The target is nitrogen regulatory protein P-II.

Target sequence: MKLVIAVVQNDDADAVIDALLEHDFRATRLASTGGFLRRGNTTLLIGVEDAQVDTVLDLIREHAVTRTRQQGPTGEVQPAAATVFVLNLEDYQRL

Starting minibinder sequence: RSLPEQLAEALVEIGKEYILSESEIEIVLDLFEVFAEKYADSPEEMEIFNRGAERFKRIVKAKQ

The predicted pose of the binder on its target:
Amino acid sequence: MKLVIAVVQNDDADAVIDALLEHDFRATRLASTGGFLRRGNTTLLIGVEDAQVDTVLDLIREHAVTRTRQQGPTGEVQPAAATVFVLNLEDYQRL
Amino acid sequence: RSLPEQLAEALVEIGKEYILSESEIEIVLDLFEVFAEKYADSPEEMEIFNRGAERFKRIVKAKQ
């Protein structure tokens, strides 16, 4: 079993959750309470079988929009659209 | 293992499995707090997440 942890911008969270639900994946939304996470990010936990990981990653990438800001040597700063970790989990049904 | 133990260990494993930027290290440290708020049901379970965060810090520091 795999745990997918996705930290996405608040503006993208509903689109990501809706896409996951449309494909029969469950996402647990966690409130952001501290540090960088409280500044407009949402944490999603998705427990899946190993074979489903790539599908979940594709859905997150498709619906978490990378935003471009004018700054830096090239004139652009590209903040991360999502931060995603994929980890082993023994029992995720209680998420 | 309890769910708090599994989750804390999973977060610690991020430090072992990934090469993390400074901002990603802070994200993981915040995840320990968020998971503790959601899943810790006792002071003992809070301590699982606190010890996990200290282990994570040691792992990422050793890679520097």

All structures and binding outcomes described here come from computation, not from experiment.

Checked in silico, Asp30Leu + Glu37Gln + Tyr39Ile looks like a major downgrade from the parent sequence, meaning the best design so far (here, the starting one). In the parent, binder Asp30 rests against target Gly35 and Leu37 and hydrogen-bonds to the backbone of target Phe36 and Leu37. Binder Tyr39 lies on target Leu45 and Leu95, while binder Glu37 only grazes target Thr33. Leucine cannot form side-chain hydrogen bonds and isoleucine lacks the reach of tyrosine, but the variant has no reliable bound model, so the cause remains open.

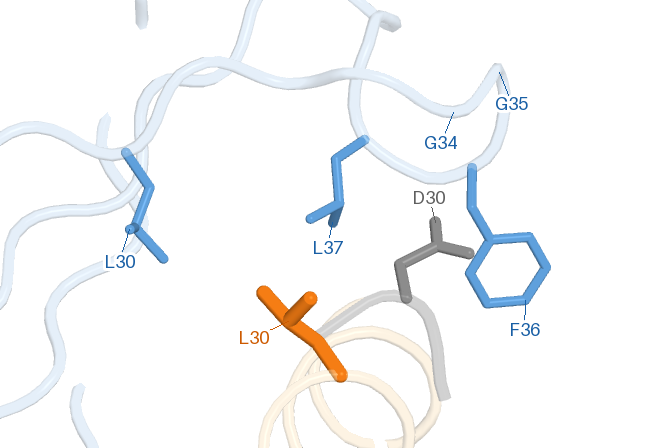
Asp30Leu beside target Gly35, Phe36 and Leu37, with the old side chain in gray, the new one in orange and target residues in blue. Throughout, dashed lines are the polar contacts of just the one model drawn; the description keeps to bonds found in a majority of the models.

For Glu26Tyr + Asp30Gln + Phe35Tyr, predicted binding deteriorates sharply relative to the parent sequence. Binder Glu26 and Asp30 originally engage the target loop around Phe36, and binder Phe35 sits among target Ile5, Leu30 and Leu45. No dependable complex emerges for the variant. A hydroxyl on that nonpolar patch could be costly, as could a longer, uncharged side chain at binder position 30.

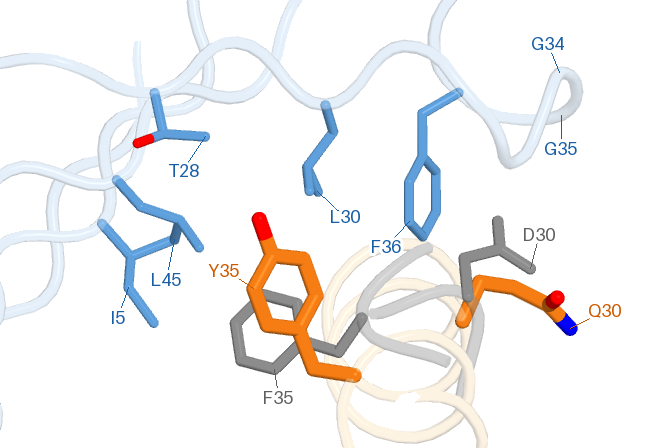
Asp30Gln and Phe35Tyr with target Ile5, Leu30, Gly35, Phe36 and Leu45.

Variant Lys38Met behaves in the model as a compromised binder. At binder position 38, methionine leans on target Leu30 just as lysine does, so the more hydrophobic side chain gains no new partner. Elsewhere on the second helix, binder Ile27 and Leu31 lose target Leu37, and Leu31 also loses target Thr43. The cost may therefore come from a shift in how the helix sits.

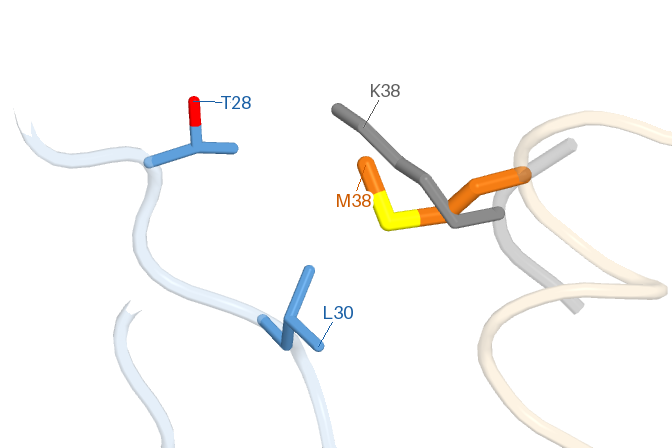
Lys38Met next to target Thr28 and Leu30.

Against the target, Leu3Glu + Ile27Met + Leu31Thr is predicted to perform far worse than the parent sequence. Binder Leu3 normally contacts target Arg94, binder Ile27 meets target Leu37 and Thr83, and binder Leu31 covers target Ile5, Leu37 and Thr43. The variant cannot be placed with confidence. Loss of hydrophobic packing is a plausible reason, although the effects of the individual mutations cannot be separated.

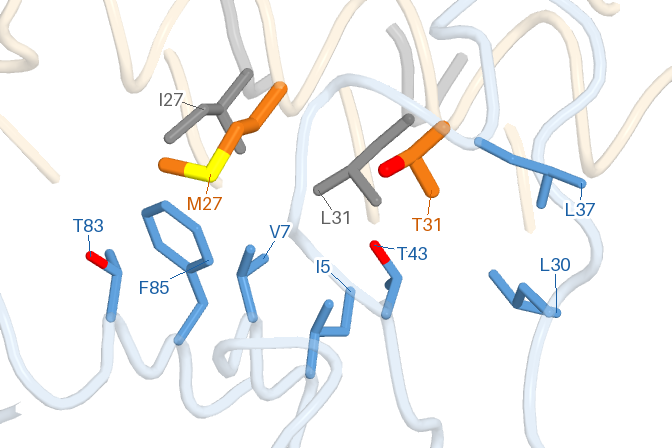
Ile27Met and Leu31Thr with target Ile5, Leu37, Thr43, Thr83 and Phe85.

Modeling suggests that Gln6Glu + Tyr18Phe + Ile27Ser greatly loosens binding. In the parent sequence, binder Gln6 hydrogen-bonds to the backbone of target Glu90 and Asp91, and binder Tyr18 lies on target Phe85 while bonding to the backbone of target Val86. The variant's binding mode is unresolved, but each mutation carries a possible cost. Glutamate brings negative charge near two acidic residues, phenylalanine lacks the tyrosine hydroxyl, and serine removes most of the nonpolar bulk of binder Ile27.

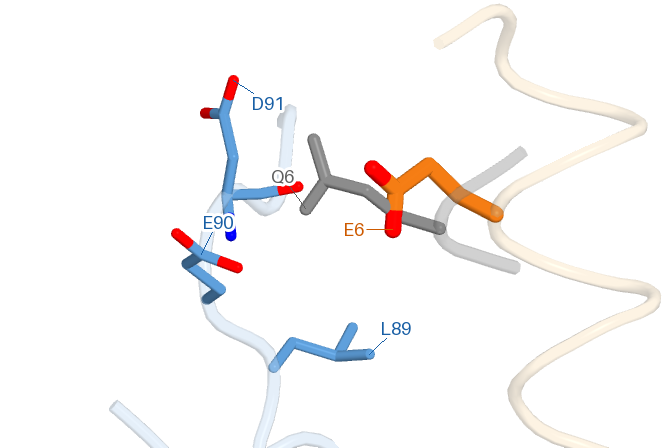
Gln6Glu beside target Leu89, Glu90 and Asp91.

Gln6Phe + Tyr18Arg + Glu26Arg is expected to give a poorer binder than the parent sequence. Binder Phe6 contacts target Leu89 and Tyr92 but gives up the glutamine's hydrogen bonds. Binder Arg18 only brushes target Phe85 and loses the bond to target Val86, while binder Arg26 scarcely reaches target Phe36. Other packing changes in both directions, with target Phe85 gaining binder Ile27 and Leu31 but losing binder Leu20. The new nonpolar contacts apparently do not offset the losses.

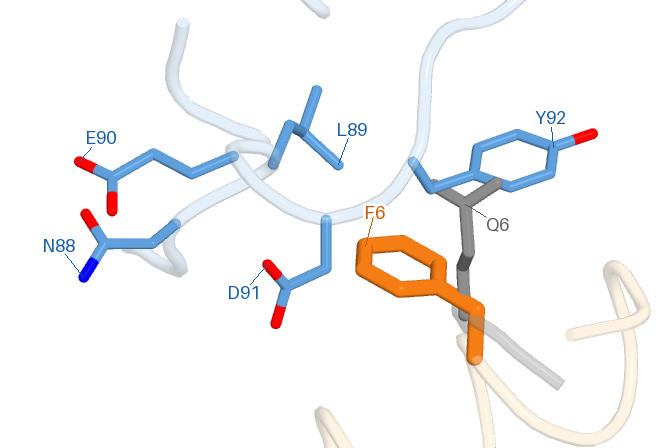
Gln6Phe with target Leu89, Glu90, Asp91 and Tyr92.

In silico, Leu31Met looks like a downgrade. The binder's methionine keeps target Ile5 and reaches target Phe85, but lets go of target Leu37 and Thr43. Neighboring binder Asp30 also loses its hydrogen bond to the backbone of target Phe36. Both side chains are hydrophobic, which suggests that the branched shape of leucine fits this site better than a flexible, linear chain.

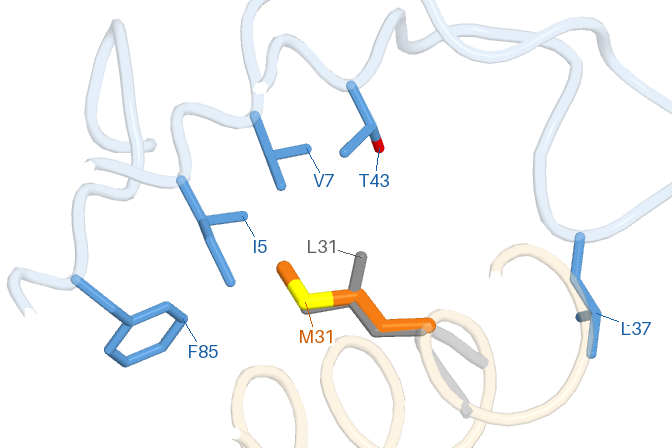
Leu31Met among target Ile5, Val7, Leu37, Thr43 and Phe85.

With Leu11Asn, computed binding falls steeply relative to the parent sequence. Binder Leu11, on the first helix, makes only glancing contact with target Ile5, so direct contacts do not explain why the variant lacks a credible bound structure. One possibility is that leucine supports the binder's own fold, a role poorly suited to a polar residue with low helix propensity.

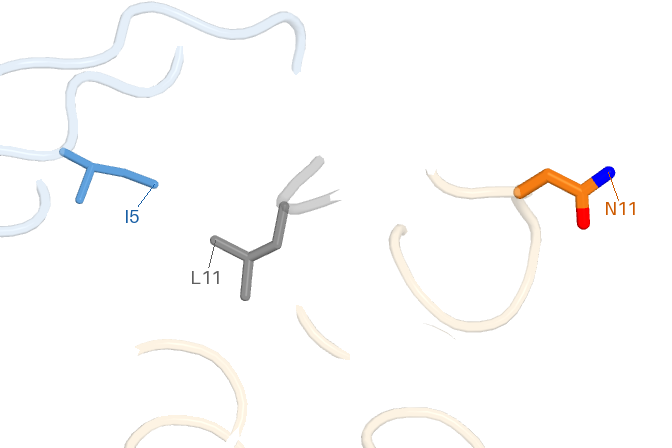
Leu11Asn near target Ile5, with the variant laid onto the parent's pose.

Variant Asp30Ile behaves as a weaker binder in the prediction. Where the binder's aspartate hydrogen-bonds to the backbone of target Phe36 and Leu37, isoleucine makes no lasting contact at all. Binder Ile27 and Leu31 also separate from target Leu37. This stretch of target backbone appears to favor a short polar partner over added hydrophobic surface.

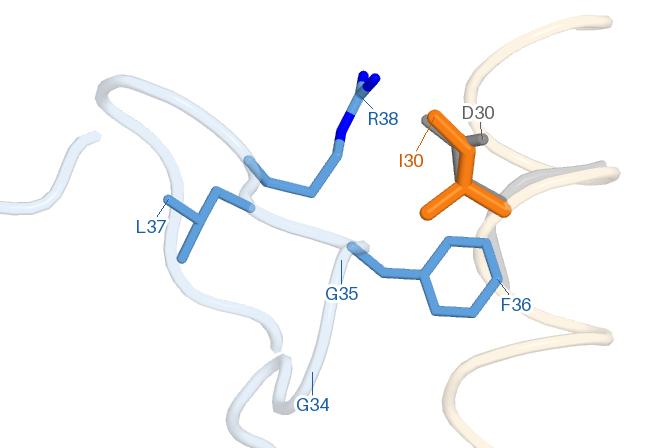
Asp30Ile beside the target segment from Gly34 to Arg38.

The Glu24Lys variant is predicted to perform better than the parent sequence. Binder Glu24 has no stable target contact, whereas Lys24 settles against target Thr83, and binder Leu31 adds target Phe85. In exchange, binder Ile27 and Asp30 stop packing against target Leu37, and Asp30 loses its bond to the backbone of target Phe36. The lysine forms no salt bridge with the target, so the gain may reflect packing by its long aliphatic stem. This variant becomes the parent sequence.

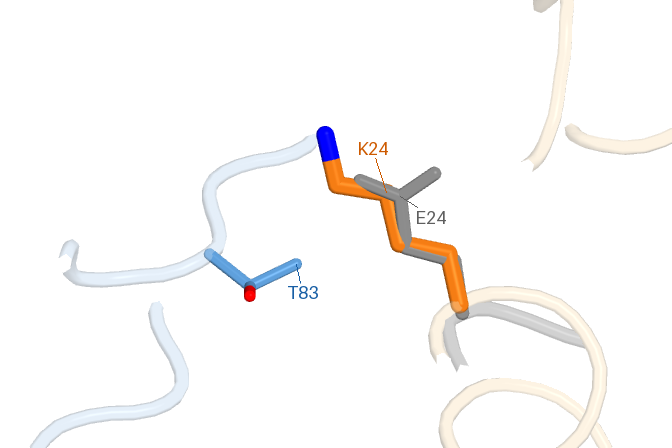
Glu24Lys next to target Thr83.

The calculation suggests that Val34Gln greatly weakens binding compared with the new parent sequence. Binder Val34 rests on target Leu30, a simple pairing of nonpolar side chains, and the glutamine variant yields no trustworthy complex. With the rest of this parent unchanged, the interface may be unable to accommodate a longer, polar side chain there.

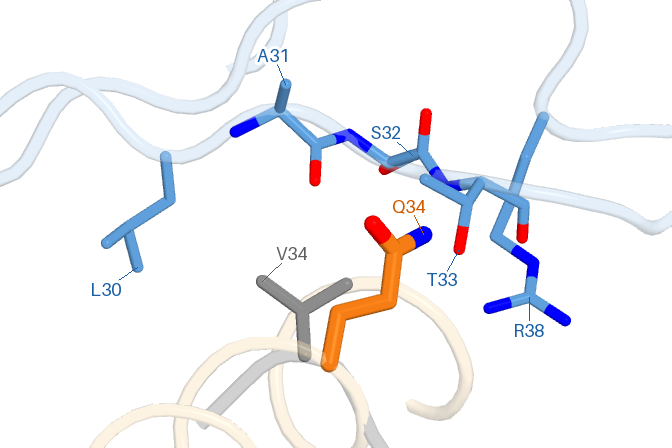
Val34Gln laid onto the parent's pose, with target Leu30, Ala31, Ser32, Thr33 and Arg38.

Leu7Ile + Ser23Tyr + Ile27Val is expected to give a much poorer binder than the parent sequence. Binder position 7, already only skimming target Leu3 and Leu95, retains just a light touch on Leu95. Binder Tyr23, replacing a serine with no steady contact, grazes target Leu37, Ala80 and Thr83. The shorter binder Val27 trades target Thr83 for Phe85, and binder Gln6 stops packing against target Glu90. These modest changes do not clearly account for so large a drop.

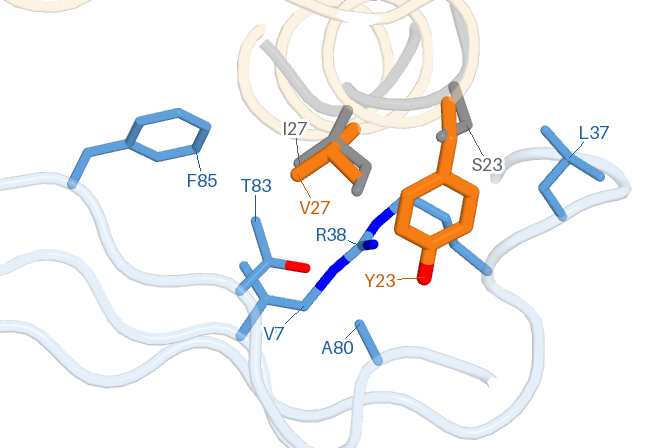
Ile27Val and Ser23Tyr with target Leu37, Ala80, Thr83 and Phe85.

Checked computationally, Val28Ala looks like a severe downgrade. Binder Val28 presses on target Phe85, which alanine hardly reaches. Binder Tyr18 loses both that ring and its bond to the backbone of target Val86, and binder Leu31 loses target Thr43. Binder Ile27 picks up target Phe85 and binder Asp41 forms a salt bridge with target Arg94, but in this sequence the rearrangement seems not to repay the losses.

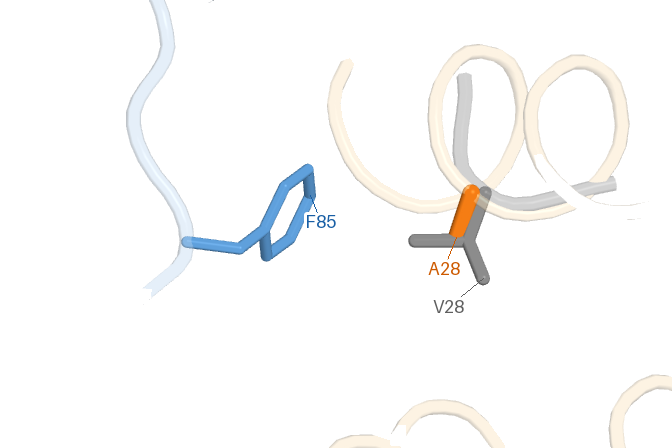
Val28Ala beside target Phe85.

For Leu7Ile + Ser23Tyr + Ile48Thr, predicted binding deteriorates greatly. Binder Tyr23 gains packing against target Phe36 and Pro79, while binder Ile7 loses the faint contacts that leucine makes. Binder position 48, on the third helix, has no persistent target contact before or after. The interface offers little explanation, and the two β-branched replacements may instead disturb the binder's own helices.

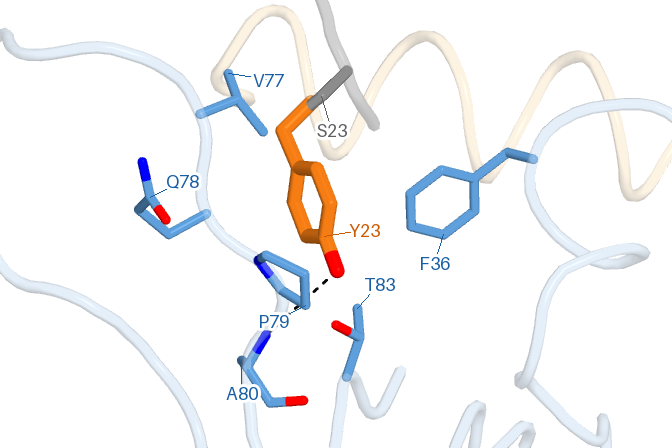
Ser23Tyr with target Phe36, Pro79, Ala80 and Thr83.

Variant Gln6His + Leu7Val + Glu33Trp behaves in the model as a badly compromised binder. In the parent sequence, binder Gln6 lies against target Leu89 and Glu90 and bonds to the Glu90 backbone, whereas binder Leu7 is marginal and binder Glu33 has no regular target partner. The variant's position on the target is uncertain. Histidine may fail to reproduce the glutamine's hydrogen bond, though either of the other mutations could contribute.

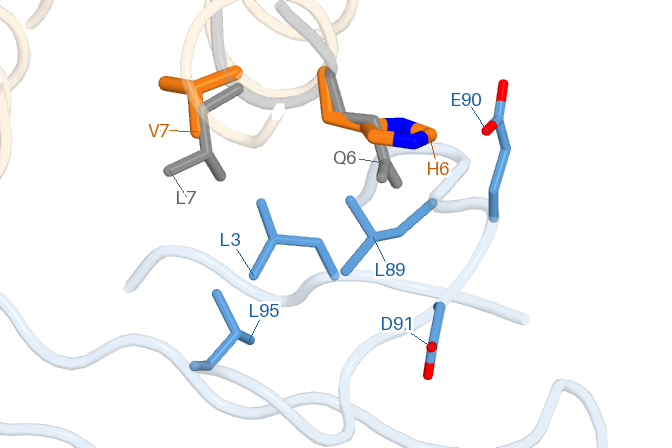
Gln6His and Leu7Val laid onto the parent's pose, with target Leu3, Leu89, Glu90, Asp91 and Leu95.

Against the target, Leu31Asn is computed to perform far worse than the parent sequence. Binder Leu31 spans target Ile5, Thr43 and Phe85, all on β-strands, and no convincing complex is found with asparagine. Burying an amide on this largely nonpolar surface probably costs hydration without adequate return. Together with the milder loss for methionine, this suggests that both hydrophobicity and shape matter here.

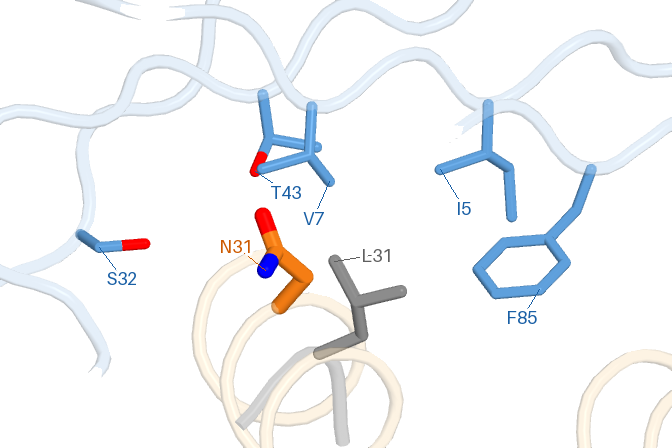
Leu31Asn laid onto the parent's pose, with target Ile5, Val7, Thr43 and Phe85.

The modeled complex suggests that Arg1Ala + Gln6Arg + Ala10Thr loosens binding. Alanine removes the salt bridge between binder Arg1 and target Glu90. Binder Arg6 bonds to the backbone of target Asp91 instead of Glu90 and lacks the glutamine's packing, while binder Thr10 keeps the contact with target Leu87. Elsewhere, binder Tyr39 gains target Leu95 and binder Leu3 loses target Arg94. A weaker hold on the target's C-terminal segment is a reasonable interpretation.

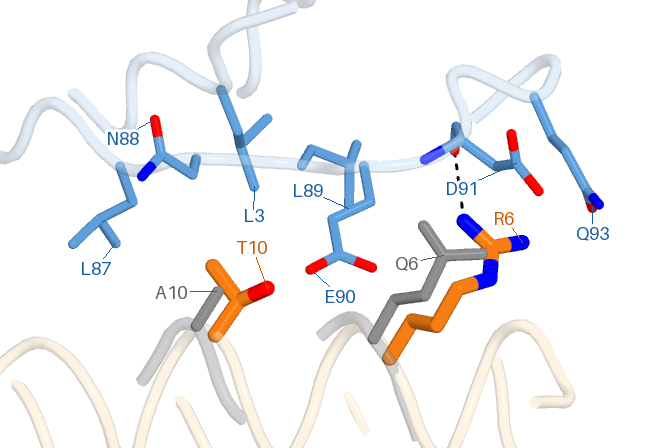
Gln6Arg and Ala10Thr with target Leu87, Leu89, Glu90 and Asp91.

Ala10Gly + Val28Ala + Val34Gln is expected to give a better binder than the parent sequence. Binder Gln34 keeps the contact with target Leu30 and adds a hydrogen bond to target Thr43. The smaller binder residues Gly10 and Ala28 only skim target Leu87 and Phe85, respectively, and binder Tyr18 again loses target Phe85 and Val86. Meanwhile, binder Ile27 gains target Val7 and Phe85, and binder Leu3 gains target Leu95.

Val28Ala and Val34Gln are each predicted to be very harmful alone in the same parent, so their effects appear to depend on context. The smaller side chains may let the helices settle where glutamine can satisfy its amide, but no single mutation can be credited. All three are carried into the parent sequence.

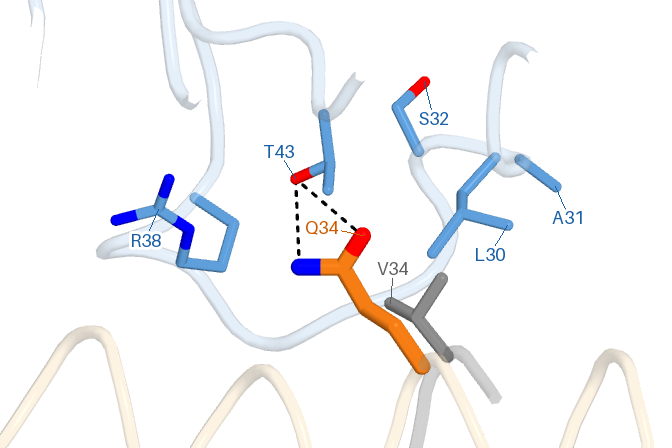
Val34Gln with target Leu30, Ala31, Ser32, Arg38 and Thr43.

In silico, Ser23Tyr looks about equal to the parent sequence. Binder Ser23 makes no sustained contact, and tyrosine reaches target Leu37. However, binder Lys24 leaves target Thr83, and binder Glu37 loses a hydrogen bond to target Thr33. The gain and the losses plausibly cancel, and the mutation is not retained.

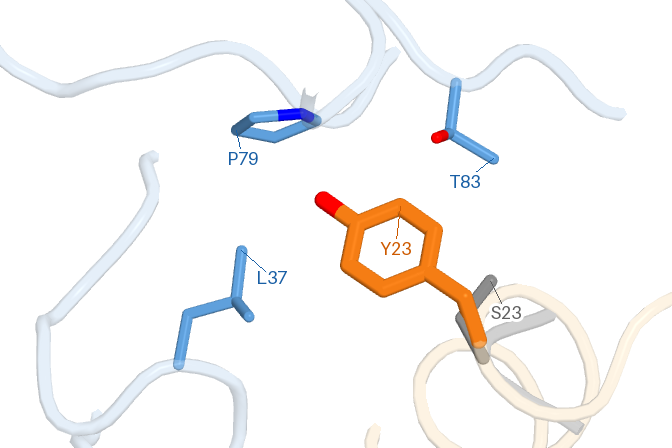
Ser23Tyr near target Leu37, Pro79 and Thr83.

The best design overall carries Ala10Gly + Glu24Lys + Val28Ala + Val34Gln. It is predicted to bind far better than the starting design, and its interface is modeled with confidence.

Final sequence: RSLPEQLAEGLVEIGKEYILSESKIEIALDLFEQFAEKYADSPEEMEIFNRGAERFKRIVKAKQ

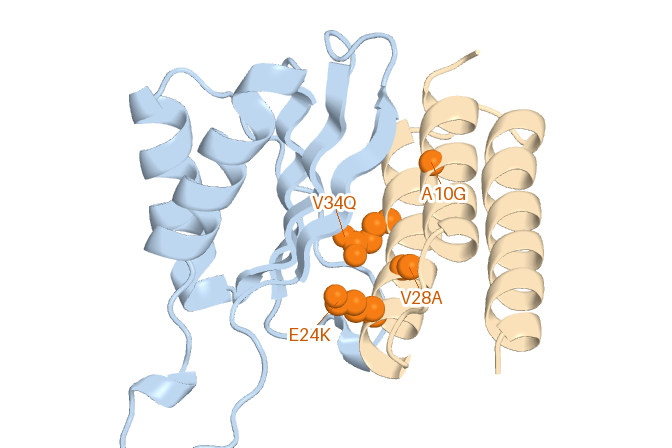
The whole final complex, with the target in pale blue, the binder in pale orange and the side chains that differ from the start as orange spheres.

The predictions favor a binder that covers the target's β-strands with well-fitted hydrophobic side chains. On the second helix, binder Leu31 meets target Ile5, Thr43 and Phe85, and leucine is preferred there to both methionine and asparagine. It is flanked by binder Ile27, on target Val7, Arg38, Thr83 and Phe85, and by the aromatic binder residues Phe35 and Tyr39, which between them cover target Ile5, Leu30, Leu45 and Leu95. From the first helix, binder Ile14 contacts target Phe85 and Leu87, and binder Leu3 contacts target Arg94 and Leu95.

Around this core, the models favor specific polar residues. Binder Gln6 hydrogen-bonds to target Glu90, with which binder Arg1 forms a salt bridge. Binder Asp30 pairs with target Arg38 in the final complex, and binder Glu37 bonds to target Thr33. Lysines suit binder positions 24 and 38, where they lie against target Thr83 and Leu30, respectively. Binder Gln34, bonded to target Thr43, is favored together with Gly10 and Ala28.

The predictions argue against a small polar residue at binder position 31, asparagine in place of binder Leu11 despite its slight target contact, and a hydrophobic replacement for binder Asp30 or Lys38. They also disfavor Val28Ala or Val34Gln made alone. Every variant that replaces binder Gln6 or Ile27 fares worse, although always alongside other mutations, and tyrosine at binder position 23 brings no net predicted benefit. A new contact is best judged together with the changes that accompany it across the rest of the interface.